The target is Holliday junction resolvase.

Target sequence: MKTKYKGYRVERKIKQNLEREGWIVVRAGGSFGKADLVCIKKGVCVFFQVKSTRKDKIYYKGYMGKMLEGFPFYVVVDFGYGDIEVFEPANVLEKGKGENFEEFIRKFC

Starting minibinder sequence: MTKKQKKRFRRLVKKLRALAKIKEAQLKAGMMTKREADHVAARLAVSARLKARIERTGSQTAIDIMELVLNATEDSLKRIAKRNN

Predicted structure:
Amino acid sequence: MKTKYKGYRVERKIKQNLEREGWIVVRAGGSFGKADLVCIKKGVCVFFQVKSTRKDKIYYKGYMGKMLEGFPFYVVVDFGYGDIEVFEPANVLEKGKGENFEEFIRKFC
Amino acid sequence: MTKKQKKRFRRLVKKLRALAKIKEAQLKAGMMTKREADHVAARLAVSARLKARIERTGSQTAIDIMELVLNATEDSLKRIAKRNN
Repeated sequence: MKTKYKGYRVERKIKQNLEREGWIVVRAGGSFGKADLVCIKKGVCVFFQVKSTRKDKIYYKGYMGKMLEGFPFYVVVDFGYGDIEVFEPANVLEKGKGENFEEFIRKFC
Repeated sequence: MTKKQKKRFRRLVKKLRALAKIKEAQLKAGMMTKREADHVAARLAVSARLKARIERTGSQTAIDIMELVLNATEDSLKRIAKRNN
């Protein structure tokens, strides 16, 4: 499976999870470059970069700021087998060291 | 900002105002659920925050984000309008 196609399915899964929890999700598209998703719930706006791997970690090379244009920025990694975790940007994002995605998105009210 | 970016931004500001007016009209006409109205309002609010940031910083990234959010808002309002025809 091509990396591009696999990334699309992971983004869609994450978007669907967010929408199920009441989030509005706008896809940014590849040309935007810094984030994949613009996510809005009530008075909160959050940016996500989406990554996926079957390995125990990702060497993240993207946007490193905790904020993007005045809103929080996070990296979401799908490690497979239902393990989706949220990280602040860092050079290495390790399986088991992030925050559980479903718990993360529910705490915004 | 470049002259082209300023023109693009002015167009987005006009769109923000127009979509806000359309949202209010649809709400008064009973065309929206409360959840739909809240969701549109949230996107318009984020767009307004981005407008203020663009005015302060001239950020091209903020312009790009504002356009994404407004286009999604416009699509939502068009779907609501179509559903009620």

All structures and outcomes described here were computed, and none was measured.

The first candidate carried the binder mutations R43→H + T61→E + L68→S. R43 had touched target I24, T61 target F32 and E69, and L68 target A28. The predicted effect was strongly negative, and no reliable complex emerged. A glutamate beside target E69 may have been repelled, although any of the three mutations could have been responsible.

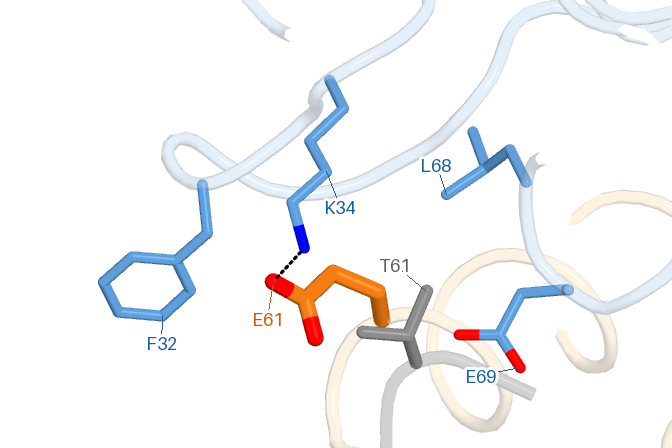
T61→E near target F32 and E69, with the old side chain gray, the new one orange and target residues blue. Each close-up shows one of several predicted models, with close polar atoms joined by dashes; the description keeps to bonds found in a majority of the models.

A62→P replaced a helix 3 alanine that lay against target E69. Its predicted effect was strongly negative. The binder could not be placed with confidence, perhaps because proline's ring fitted poorly so close to E69.

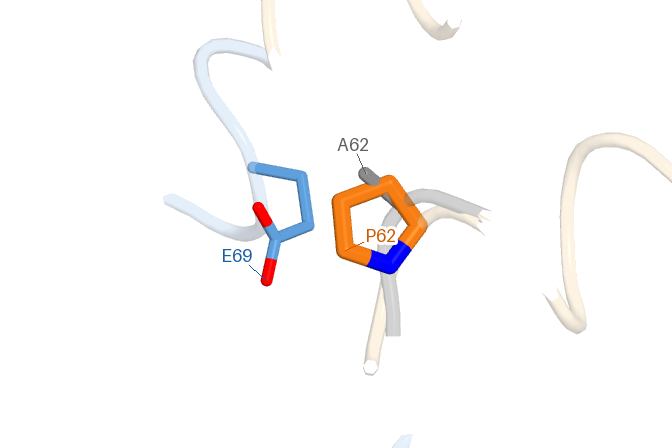
A62→P beside target E69.

Next came R49→M + D64→Y + A72→I, at residues touching target F71, F32 and V26, respectively. The prediction was sharply negative. All three contacts survived, and Y64 added a hydrogen bond to the target's A28 backbone, while binder L68 traded target A28 for V26. Bulkier side chains may have crowded helix 3.

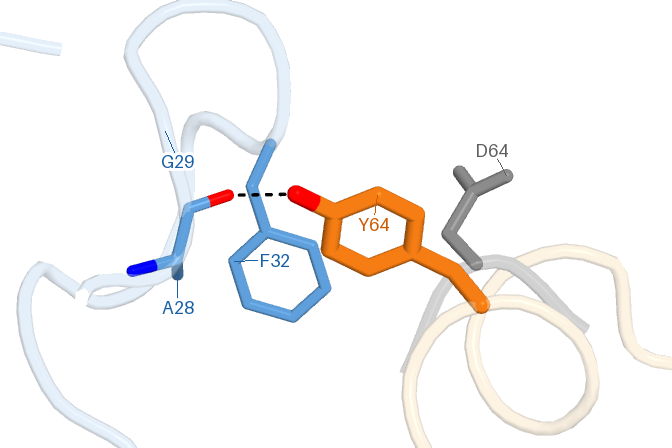
D64→Y with target A28, G29 and F32.

S59→D changed a loop serine that hydrogen-bonded to target E69. The predicted effect was large and negative, leaving no dependable binding arrangement. Aspartate probably failed because it replaced a hydrogen bond donor with a charge that repels glutamate.

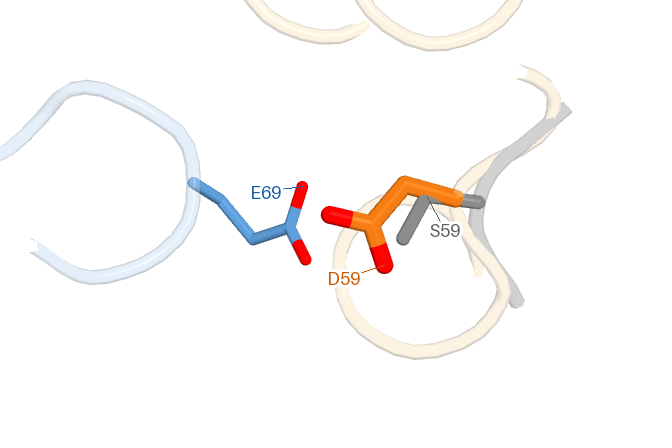
S59→D near target E69, with the variant laid onto the earlier design's pose.

In A42→N + R49→A + D64→Y, the original A42 had only grazed target I24, I40 and K42, while R49 met target F71 and D64 target F32. This combination had a strongly negative predicted effect. N42 contacted target K42 and hydrogen-bonded to the G43 backbone, but A49 scarcely reached F71. Y64 stayed against F32. Lost packing at F71 or the tyrosine's bulk may have outweighed the new bond.

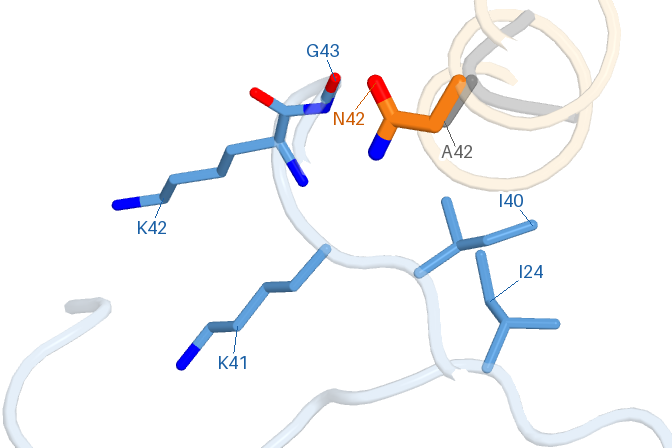
A42→N near target I24, I40, K42 and G43.

R43→D altered a helix 2 arginine resting on target I24. The predicted effect was heavily negative. Aspartate merely brushed target I24 and I40, and binder A72 lost target V26. A short, charged side chain probably suited this hydrophobic strand surface less well than arginine's long carbon stem.

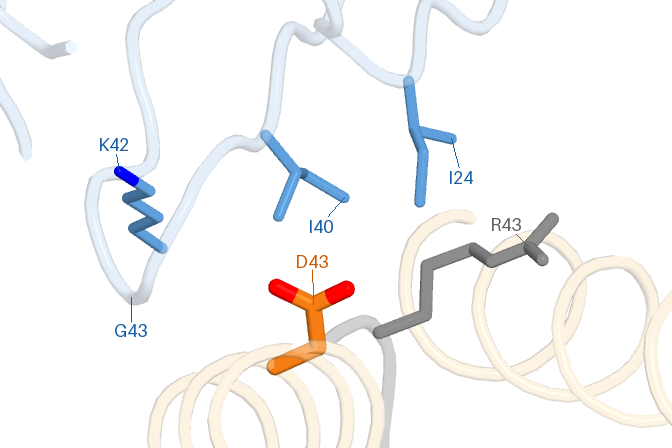
R43→D with target I24 and I40.

R43→F put an aromatic ring in place of the same arginine at target I24. The predicted effect was neutral, so the starting design remained the best so far. Phenylalanine reached target I24, V26 and I40, suggesting that the patch tolerated a hydrophobic group but that wider contact alone was no advantage.

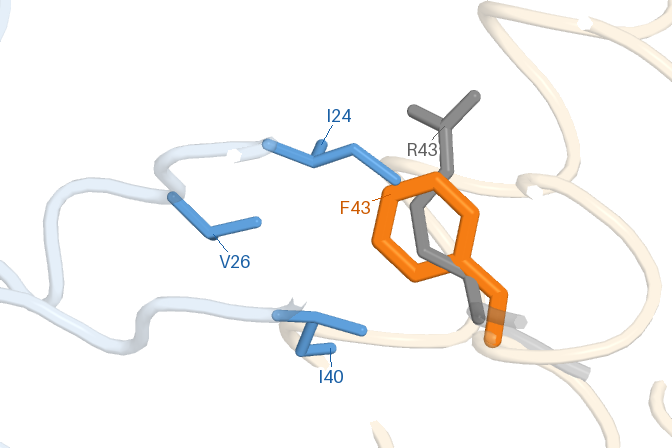
R43→F with target I24, V26 and I40.

A72→P replaced the helix 3 alanine touching target V26. The predicted effect was positive, and this became the best design so far. Proline kept the V26 contact, binder V46 reached target G43, and target R27 gained a salt bridge with binder E74 and packing from binder L77. Proline usually disturbs helices, but here it may have angled the helix's end toward the target.

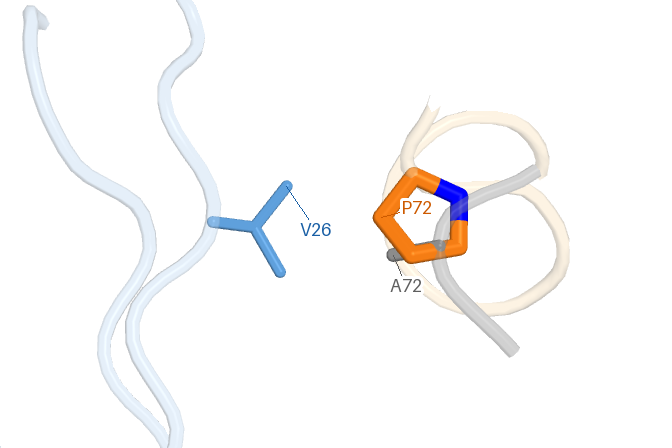
A72→P beside target V26.

With P72 carried forward, L77→Q changed a leucine lying against target R27, A28 and S31. The prediction was negative. Glutamine retained only R27, the salt bridge from binder E74 disappeared, and binder I80 and A81 left target S31. Leucine's nonpolar bulk had probably held this stretch in place.

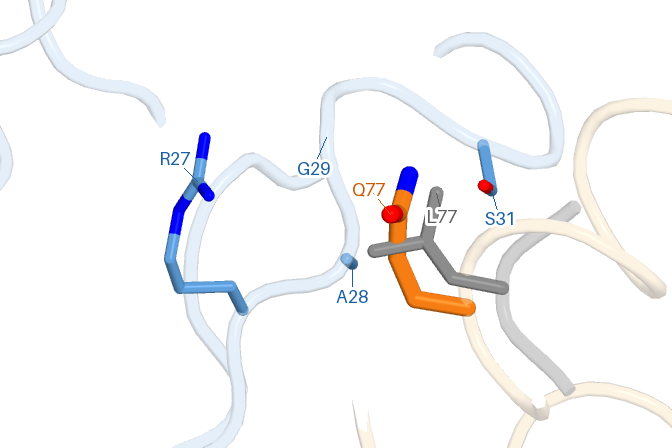
L77→Q near target R27, A28 and S31.

R53→F exchanged a helix 2 arginine that both packed and formed a salt bridge with target E69. A strongly negative predicted effect followed. Phenylalanine touched target E69 and G70 but could not pair with the charge, which was the likely cost. Binder L77, I80 and A81 also lost target S31.

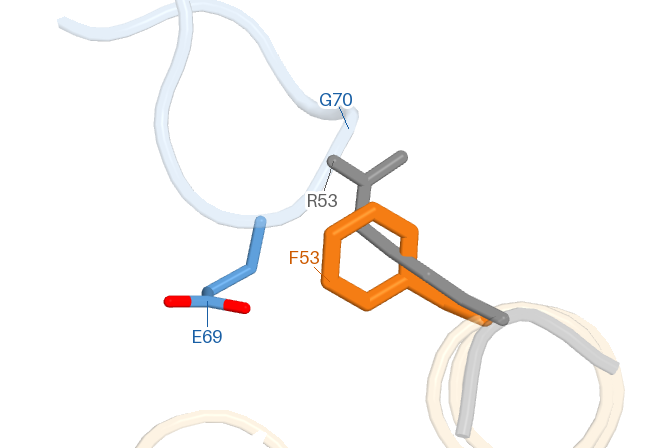
R53→F with target E69 and G70.

Another candidate combined R49→E + L68→E + A81→V. R49 had contacted target F71, L68 target A28 and F32, and A81 target S31. The predicted effect was strongly negative. E49 still met F71, but E68 made only glancing contacts and V81 no lasting ones. Binder P72 lost target V26, and the E74 salt bridge broke. Charge at the nonpolar site of binder L68 may have loosened helix 3.

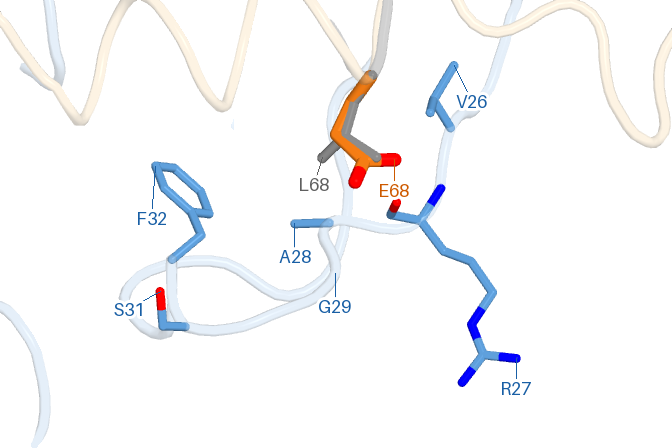
L68→E near target V26, R27, A28 and F32.

V46→L + R49→L + A81→T involved a valine nestled among target I40, G43, C45 and F71, plus the residues touching target F71 and S31. The predicted effect was negative by a wide margin. Both leucines reached F71, but T81 had no stable partner, and binder R43, L50 and V69 lost target I24, F71 and I40, respectively. The larger L46 may have wedged the surfaces apart.

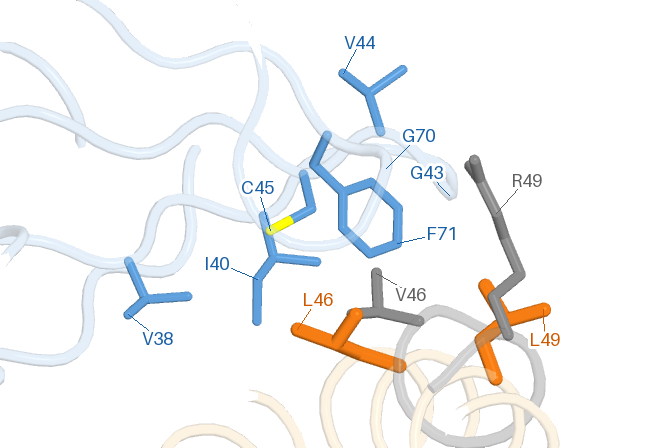
V46→L + R49→L near target I40, C45 and F71.

In R49→D + T61→S + I80→T, the arginine had touched target F71, the threonine target F32 and E69, and the isoleucine target S31. The predicted effect was negative, and the binder shifted on the target. S61 hydrogen-bonded to E69 but lost F32, D49 hardly reached F71, and T80 made no steady contact. Shortening all three side chains probably sacrificed useful packing.

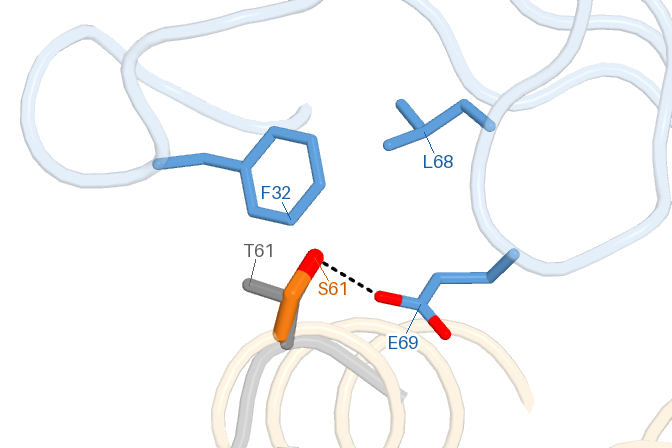
T61→S with target F32 and E69.

K34→E + R49→I + R79→K changed the arginine on target F71 and two binder residues without lasting target contacts. The prediction came out strongly negative. I49 still touched F71, while binder L77 and A81 lost target S31. These small contact changes did not explain so large an effect.

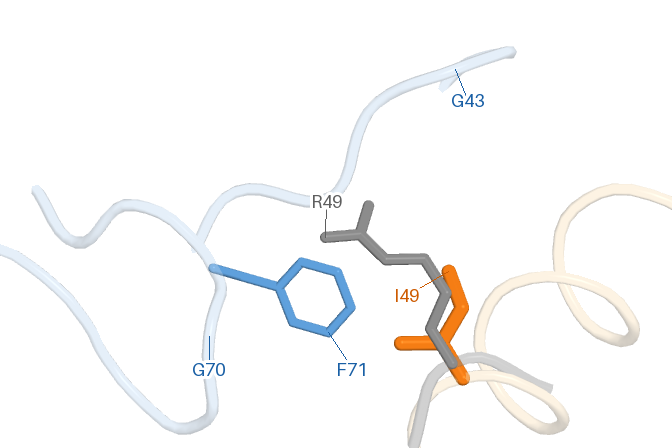
R49→I near target G43, G70 and F71.

R35→Q affected a helix 2 residue with no consistent target partner. Its predicted effect was neutral, and it was not kept. Glutamine also stayed out of the interface, which probably explained the tolerance, although binder V46 lost target G43.

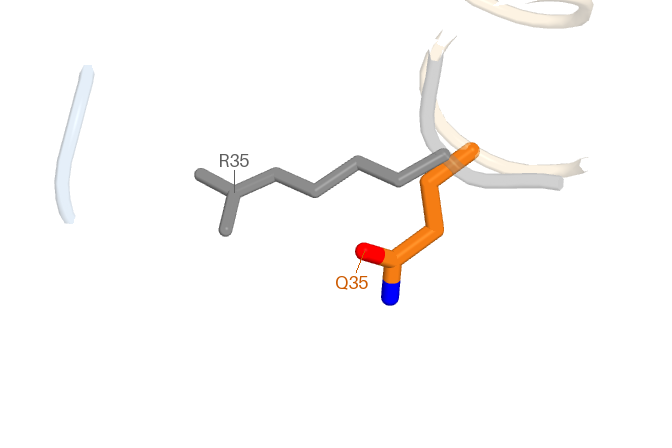
R35→Q, with no target residue close enough to draw.

In E36→D + R43→M + P72→A, the glutamate had no steady target contact, the arginine lay on target I24, and the proline on target V26. The predicted effect was positive, making this the best design so far. M43 and A72 kept those contacts, D36 remained uninvolved, and binder H39 gained a hydrogen bond to the target's G22 backbone. The binder's E74 salt bridge was lost, as were contacts from V46 to target G43 and L68 to target F32. Flexible, uncharged methionine may have suited I24, but no candidate isolated its contribution.

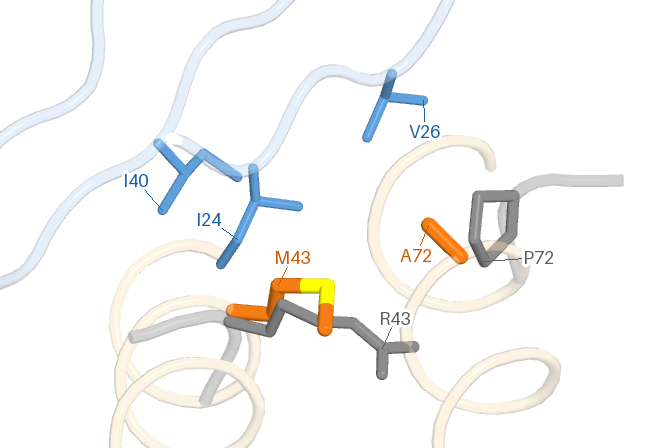
R43→M + P72→A with target I24, V26 and I40.

That candidate was the best overall, with a confidently modelled interface and a strongly positive predicted effect relative to the start. Because position 72 had returned to alanine, its net mutations were only E36→D + R43→M.

Final sequence: MTKKQKKRFRRLVKKLRALAKIKEAQLKAGMMTKRDADHVAAMLAVSARLKARIERTGSQTAIDIMELVLNATEDSLKRIAKRNN

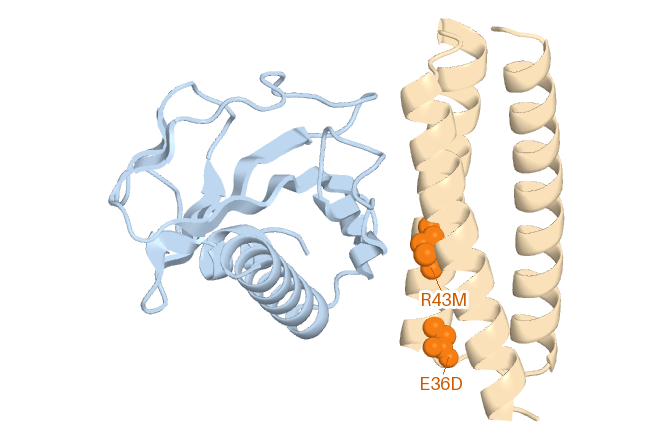
The final complex, with the target pale blue, the binder pale orange and side chains that differ from the start as orange spheres.

The predictions favored a binder that covered the target's hydrophobic surface with closely fitting side chains: V46, L50 and V69 around target I40, C45 and F71, I65 on target F32 and F47, L68 on target A28, and a compact residue at 72 on target V26. Opposite target I24, binder position 43 accepted arginine or phenylalanine and held methionine in the best design, alongside the backbone hydrogen bond from H39. Target E69 was best served by a positive charge at binder 53, a hydrogen bond donor at 59 and alanine at 62. Keeping binder R49 against target F71 also looked prudent, since every candidate replacing it fared worse, although it was never changed alone.

The predictions disfavored aspartate at binder 43 or 59, proline at 62 and loss of the R53 salt bridge. Less certainly, because these mutations came in combinations, they also argued against acidic residues at 61 or 68 and much added bulk at 46, 64 or 72.